Side-chain replacements in a minibinder for (S)-2-haloacid dehalogenase

A methionine on one of the target's helices lies within reach of several hydrophobic side chains of the starting binder. The target is (S)-2-haloacid dehalogenase from Bacillaceae, and the binder is a 67-residue, three-helix protein. All structures here are modeled, so every effect on binding is a prediction rather than a measurement.

Target: MDFYGTVVHEEEASLVEICHKIKAKSDTAASALEIGYDWMKEFNQLLSHSHGENFLKQRDLSATSLRNTLTKFKSNANEDELLELMFHHWKSPTIYNDAVEFFEKNNLPIFILSNVDHLDITEAINLLHLKVDGIITSEHVKAYKPHQDMFEYALNQNGFSPEEVLHVGDSLTSDVSGANQVGINSVWLNRSNKPLSGDSKPDYIINNLNELLDLPVLVKI

Starting binder: MFLYKFFKKLLLEQLGDDDNEEEFDEYFFEKYPRKSKKHKLNEDDDLDIMMDIILEFKEKYKDNLKR

Here is the predicted structure of the unmutated complex.
């Protein structure tokens, strides 16, 4: 099961605030939108090389991309202050209401599979008092979803075949395509009512986590 | 997807009118499947497709204000 965007809200509000703080401390003509685009492009370039011996954990990707963005826009914004906005969200996110109900009603094992640093998600799970049967992170595997190593690690660590598990996430790329490439049954959590796009072929489509309880497939999620 | 929510929030703040959220959502979800069909899904392609659509919507919004 994915975590950020699936069980808990993502950090988009924190990222928006960071973009405004960068602009406020710069003489750039660039908008907060243009700063945000450049920053995410920098982050994605670093991410694309982040596996195996070249792996960078999420905090390091964020720090390096943010520093490069501050330099590019000649911003005097405080890097540590900006990073703390993201770190605070990852450690103490807000849970979705349907996720609260799902965790109360669910009787199947839950293994978290998340693109995040281990200490951040562990703190979040502890603060939310969530009962999970395992936590697998990009930091542990030294790869990010949709890289097959993430899904293969989850199967091998728990002794599961692909047919025995169901992977649930909100991303058509990281979760649906990632799970499908290793033969894991995928559930796309479409919270935003997005149309199905690209080559992604989810095995199931749901709009909230409580719909998992009604699926005809009994799997270890 | 947080990238969608992130860029939508920045765009709507730049336009100064949160009332355009539904109009933007309808525009985005009409355009994204057509554009993404030409590319394999990956993070770089998704970001560029999103920005393409955002910039098109921004120009459409400016044209409506001139009327």
């Amino acid at each position: 099961m994915d975590f950020y965007g699936t069980v808990v809200h993502e950090e988009e509000a924190s990222l928006v605030e960071i973009c405004h703080k960068i602009k406020a401390k710069s003489d750039t003509a660039a908008s907060a939108l243009e700063i945000g685009y450049d920053w995410m492009k920098e982050f994605n370039q670093l991410l694309s090389h982040s596996h195996g011996e070249n792996f960078l954990k999420q905090r390091d990707l964020s720090a390096t991309s943010l520093r490069n963005t501050l330099t590019k826009f000649k911003s005097n914004a405080n890097e540590d202050e900006l990073l703390e906005l993201m770190f605070h969200h990852w450690k103490s996110p807000t849970i979705y209401n349907d996720a609260v109900e799902f965790f109360e009603k669910n009787n199947l094992p839950i293994f978290i599979l998340s693109n995040v640093d281990h200490l951040d998600i562990t703190e979040a799970i502890n603060l939310l008092h969530l009962k999970v049967d395992g936590i697998i992170t990009s930091e542990h595997v030294k790869a990010y979803k949709p890289h097959q190593d993430m899904f293969e690690y989850a199967l091998n660590q728990n002794g599961f075949s692909p047919e025995e598990v169901l992977h649930v996430g909100d991303s058509l790329t990281s979760d649906v395509s990632g799970a499908n490439q290793v033969g894991i049954n995928s559930v796309w959590l479409n919270r935003s009512n997005k149309p199905l796009s690209g080559d992604s072929k989810p095995d199931y489509i749901i709009n909230n986590l409580n719909e998992l309880l009604d699926l005809p497939v009994l799997v270890k999620i | 997807m947080f990238l969608y929510k992130f860029f939508k929030k920045l765009l709507l703040e730049q336009l100064g009118d949160d009332d355009n959220e539904e109009e933007f959502d309808e525009y985005f979800f009409e355009k994204y499947p057509r554009k993404s069909k030409k590319h394999k899904l990956n993070e770089d392609d998704d970001l560029d497709i999103m920005m393409d659509i955002i910039l098109e919507f921004k120009e459409k919004y400016k044209d409506n204000l001139k009327r």

The binder's first helix lies along target L15, V16, C19, L33 and M40. Its second faces the target loop from K194 to G198, and its third meets target Y37 and K41. Each mutant is compared with the baseline, the best design so far, and all replacements are in the binder.

F2Y/F29I/P33Y leaves predicted binding about the same. Binder Y2 keeps target E10 but loses L15, while the smaller I29 keeps target P195 but loses K194. Binder Y33 also meets that proline, and new hydrogen bonds to the target loop may offset the losses.

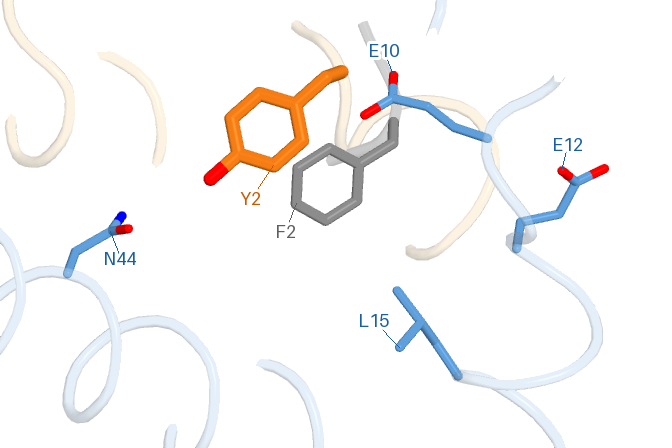
F2Y near target E10, E12 and L15, with the old side chain gray, the new one orange and target residues blue. Throughout, dashed lines are the polar contacts of just the one model drawn; only those that persist from model to model count as bonds in the text.

F7V/L11M/D44Q is predicted to impair binding. Binder F7 spans target L33, G36, Y37 and M40, whereas the short valine only grazes L33, a plausible cause of the loss. Binder M11 remains peripheral, and Q44 gains a hydrogen bond to target N44.

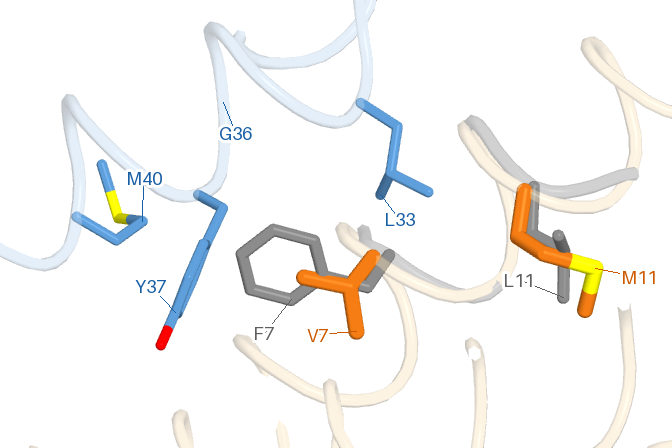
F7V and L11M beside target L33, G36, Y37 and M40.

P33S/L41F/E43M has a neutral predicted effect. Serine gives up the contact with target P195, while binder F41 adds target S197 and M43 reaches target N44 and L47. The changes may balance.

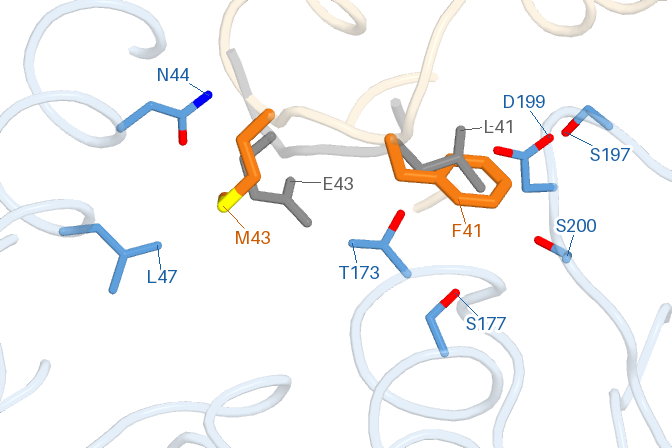
L41F and E43M near target N44, L47, T173 and S197.

With K5R/L11T/L41M, predicted affinity holds steady. Binder R5 forms a salt bridge with target E12 and a hydrogen bond to the E10 backbone, without evident net benefit. Binder T11 stays marginal, and M41 preserves leucine's contacts with target T173 and G198.

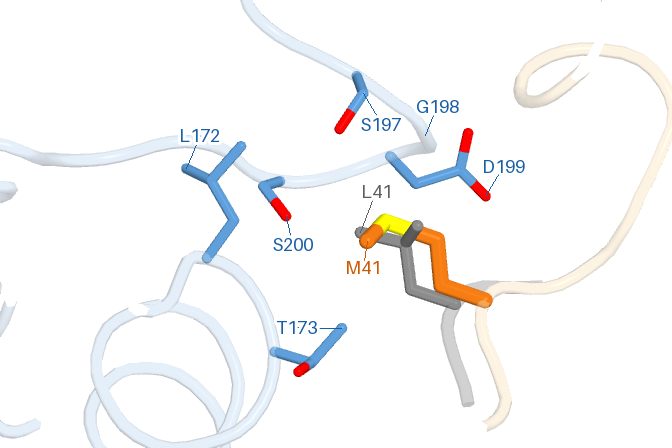
L41M beside target L172, T173 and G198.

L3N/Q14E/D44Q is predicted to improve binding and becomes the baseline. Binder N3 trades contact with target M40 for a hydrogen bond to E10, and binder M1 settles against target E11 and L15. The longer, neutral Q44 hydrogen-bonds to target N44, while binder E14 only brushes the surface. D44Q also occurs in an earlier, poorer mutant, so its own contribution is uncertain.

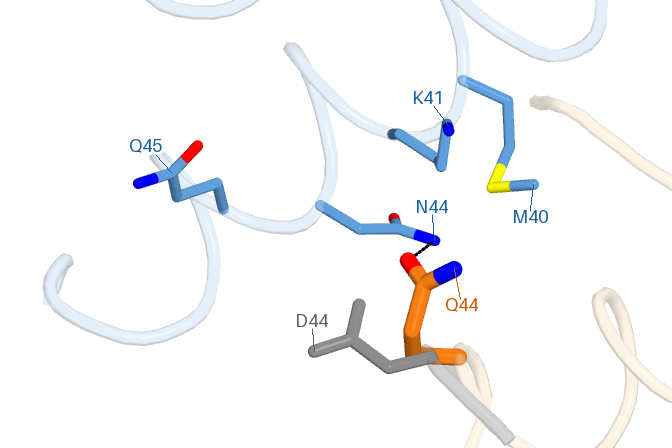
D44Q near target M40, K41, N44 and Q45.

N3M/E13K/S36V makes little predicted difference. Binder M3 returns to target M40, K13 lies against target V16 and H20, and V36 leaves the loop. The hydrogen bonds at all three positions disappear, but the pose also shifts, which obscures their individual worth.

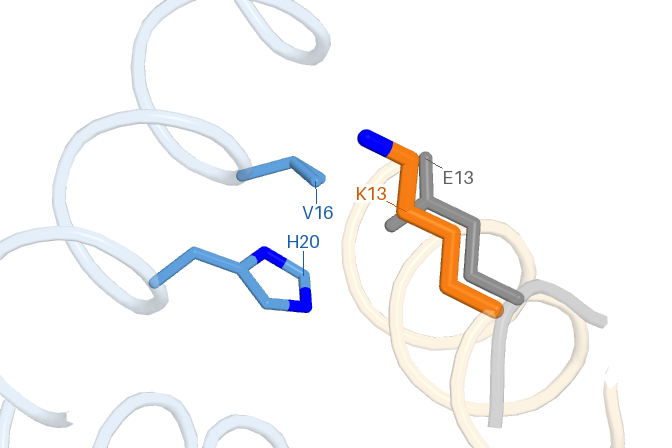
E13K beside target V16 and H20.

F6Y/E14P/S36F gives a large predicted loss. Binder Y6 keeps the ring's contacts and hydrogen-bonds to the backbone of target G36, although a hydroxyl may be costly to bury there. Binder F36 touches the loop but cannot donate serine's hydrogen bond to target G198. Proline at position 14 makes no lasting contact and may distort the first helix.

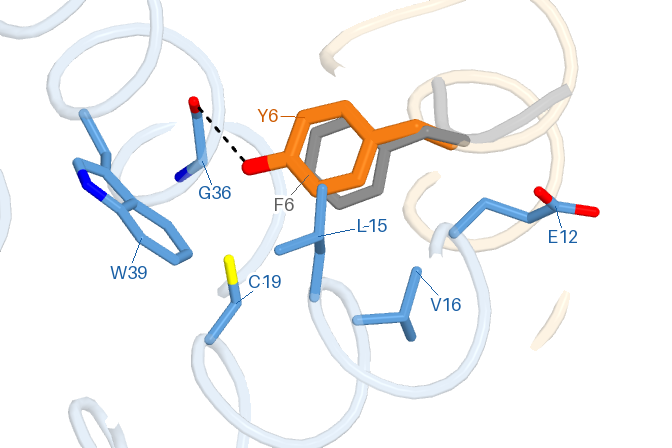
F6Y among target L15, V16, C19 and G36.

For F7L/D48N/I54V, predicted affinity is essentially unchanged. Leucine covers less than phenylalanine but, unlike valine at position 7, still reaches target M40. Binder N48 retains the hydrogen bond to target Y37, suggesting that it needs no charge, and V54 meets target L33.

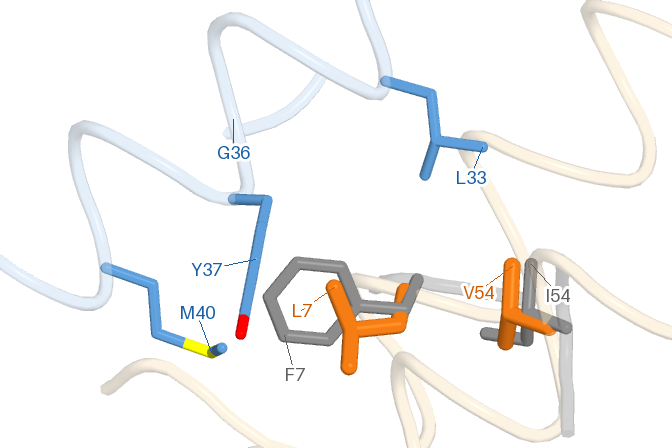
F7L and I54V near target L33, Y37 and M40.

E14K/Y32M/E43D is a much poorer predicted binder. The ring of binder Y32 lies across target K194, P195 and S197, and methionine holds none of them. The shorter D43 loses a hydrogen bond to target T173. Position 14 reverses its charge, but has too little contact to explain the result directly.

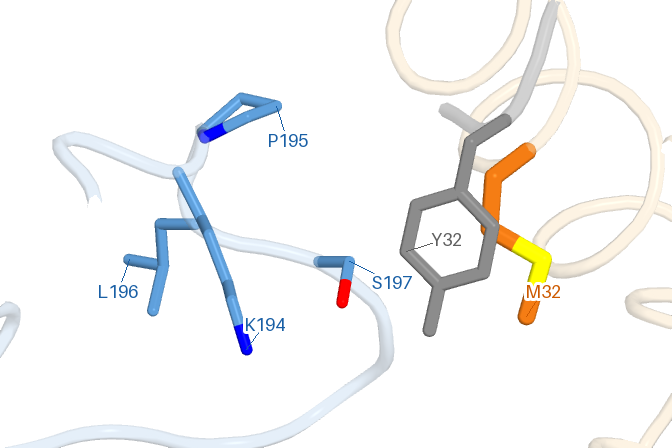
Y32M beside target K194, P195, L196 and S197.

The predicted effect of P33L/S36P/D48E is negative. Binder L33 still meets target P195, but P36 lacks a hydroxyl and loses target S197 and G198. Binder E48, one carbon longer than aspartate, no longer hydrogen-bonds to target Y37. Either lost bond could contribute.

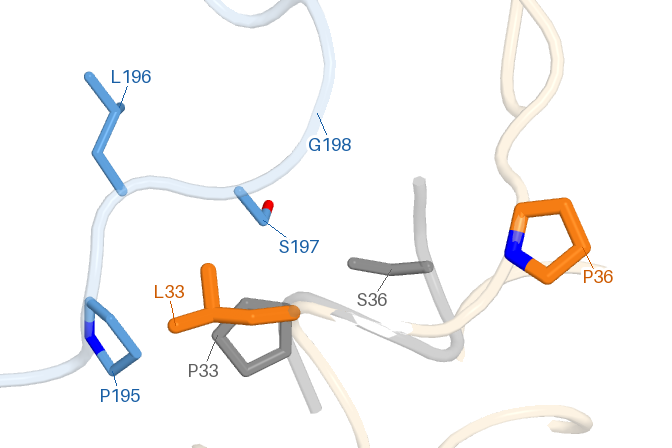
P33L and S36P along target P195 to G198.

F2H/K40R/L41I neither raises nor lowers predicted affinity appreciably. Histidine abandons the hydrophobic patch of target L15, W39, M40 and F43, while binder R40 and I41 only skim the target. Binder F6 regains target M40, which may partly compensate.

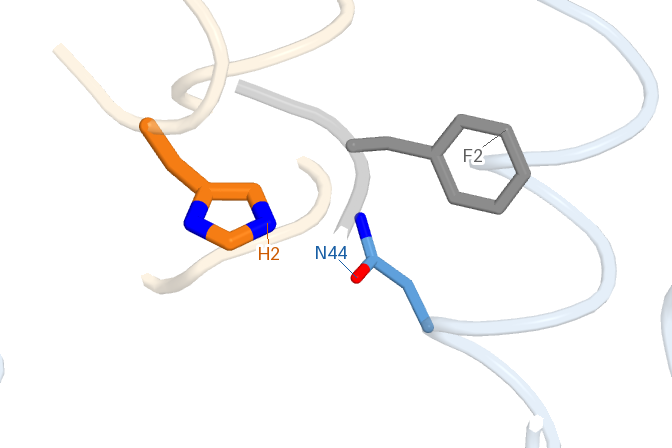
F2H near target N44, with the old binder laid onto the new pose.

Predicted affinity decreases with E13V/K37R/L41D. Valine touches target H20 but cannot hydrogen-bond to it, and binder R37 has no persistent contact. Aspartate at position 41 loses target L172 and T173. Phenylalanine, methionine and isoleucine all appear there in neutral mutants, so the position may prefer a nonpolar side chain.

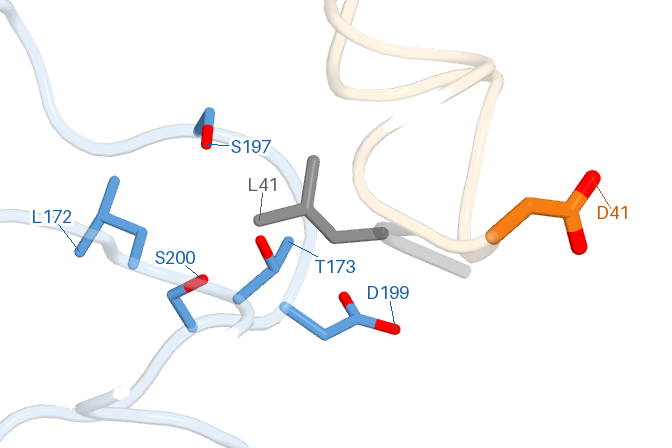
L41D near target L172, T173 and D199.

F7L/E13D/S36T yields a predicted gain and is carried forward as the baseline. Binder L7 again holds target M40. The shorter D13 both hydrogen-bonds to target H20 and rests against it, while T36 adds a methyl group and preserves the hydroxyl bond to the target G198 backbone. F7L also occurs in a neutral mutant, which points toward the other two replacements without isolating either.

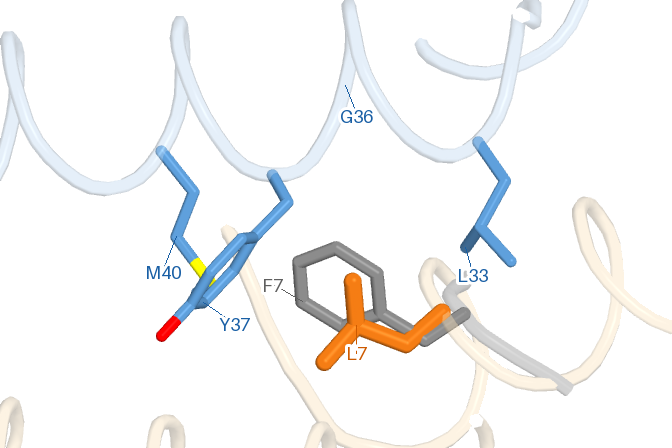
F7L beside target L33, G36, Y37 and M40.

Q44R/L47F/D48H is about as good a predicted binder as this baseline. Arginine loses target K41 and N44, but binder F47 keeps target M40. Binder H48 maintains the hydrogen bond to target Y37 and adds contact with K41, perhaps making up the difference.

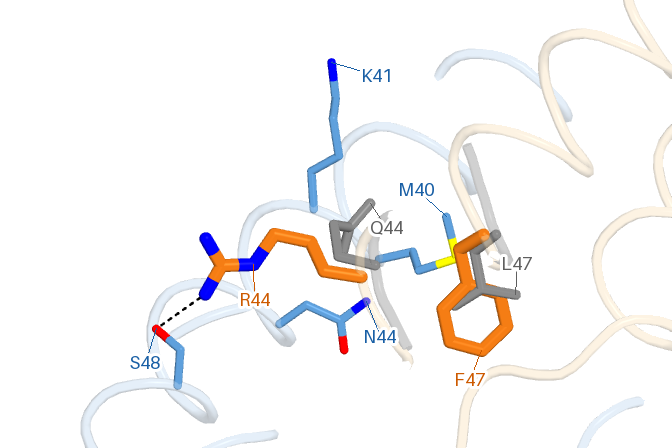
L47F and Q44R near target M40, K41 and N44.

F2R/F28M/H39K brings no clear predicted change. Arginine exchanges most of the hydrophobic patch for acidic target E10 and E11, forming a salt bridge with the latter. Binder M28 loses target K194 and P195, while K39 gains a backbone hydrogen bond with target D199.

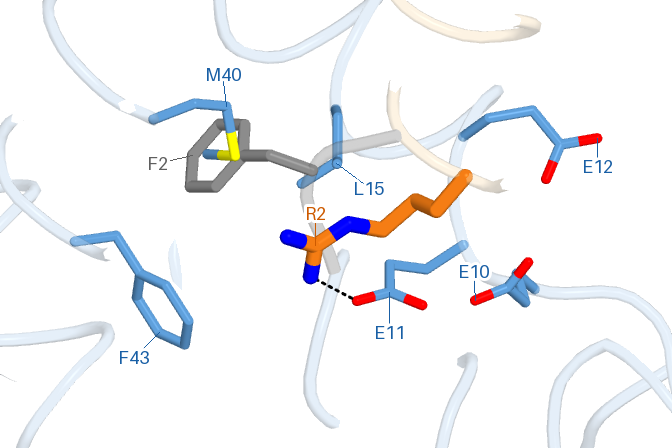
F2R near target E10, E11, L15 and M40, with the old binder laid onto the new pose.

D13S/F28H/M50W is predicted to impair binding. Serine keeps the hydrogen bond to target H20, though without a charge. Binder H28 retains target P195 but loses K194, which W50 touches as methionine does. The bulky tryptophan may disturb neighboring packing, since binder Y32 and P33 also lose loop contacts, but the cause is unresolved.

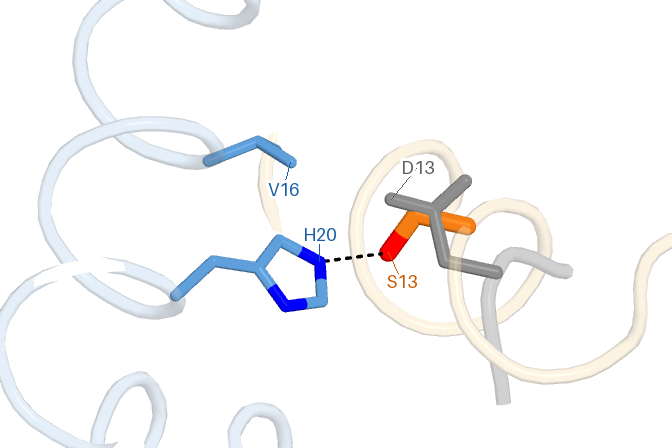
D13S beside target V16 and H20.

Predicted binding is about level with K5D/K9R/D63E. Binder D5 replaces a salt bridge to target E12 with an approach of like charges, possibly offset by its new hydrogen bond to target S192. Binder R9 keeps target V16 but loses E12, and position 63 stays outside the interface.

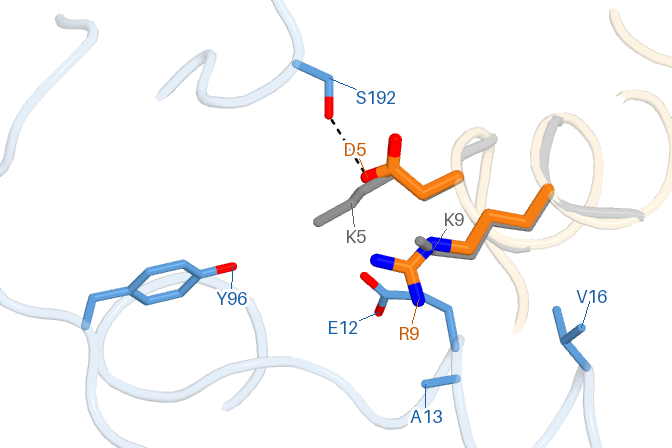
K5D and K9R near target E12, V16 and S192.

Y32M/K40R/M51I produces a predicted loss. Methionine at position 32 again fails to hold the target loop. The branched I51 keeps target Y37 but trades L33 for K41, and binder R40 remains marginal. Both mutants containing Y32M fare worse, which implicates the missing ring without proving its role.

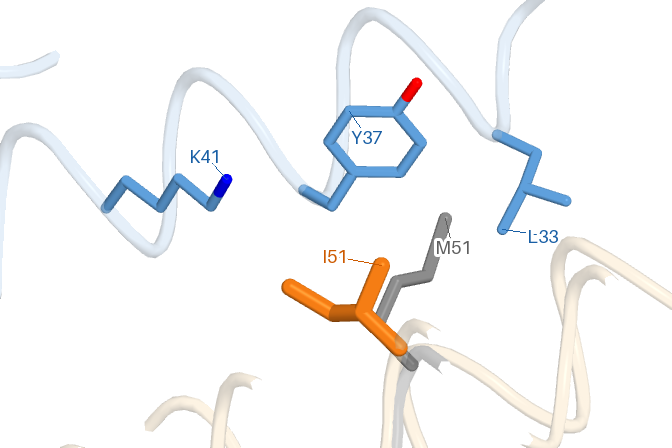
M51I near target L33, Y37 and K41.

The best design carries L3N/F7L/E13D/Q14E/S36T/D44Q. It is a far better predicted binder than the starting design, and its interface is modeled with confidence.

Final binder: MFNYKFLKKLLLDELGDDDNEEEFDEYFFEKYPRKTKKHKLNEQDDLDIMMDIILEFKEKYKDNLKR

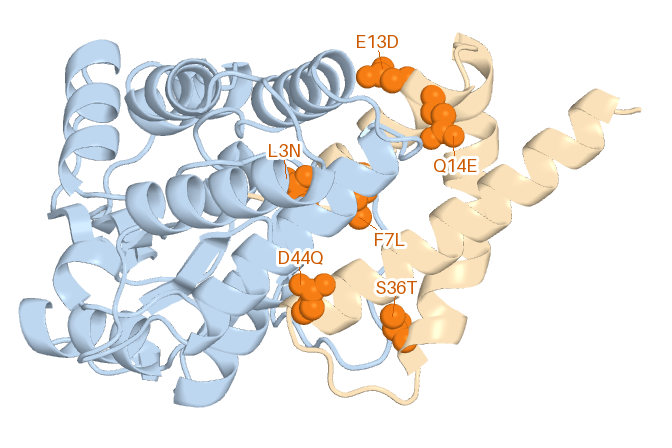
The final complex, with the target pale blue, the binder pale orange and side chains that differ from the start as orange spheres.

Although no replacement is tested alone, the predictions favor hydrophobic coverage of the target's helices. Binder F6 and L10 cover the surface around target V16 and C19, L7 and L47 meet target M40, and M51 meets target L33 and Y37. Position 7 appears to need at least the reach of leucine. Against the target loop, the models favor tyrosine at binder position 32, a small hydroxyl-bearing side chain at 36 and a nonpolar one at 41.

Around this packing, the favored polar partners are binder N3 for target E10, D13 for target H20, E43 for target T173, Q44 for target N44 and D48 for target Y37. Binder positions 2 and 5 tolerate varied chemistry. The predictions argue against valine at 7, methionine at 32, aspartate at 41 and glutamate at 48, and counsel caution with tyrosine at 6, lysine at 14 and new prolines in the helices.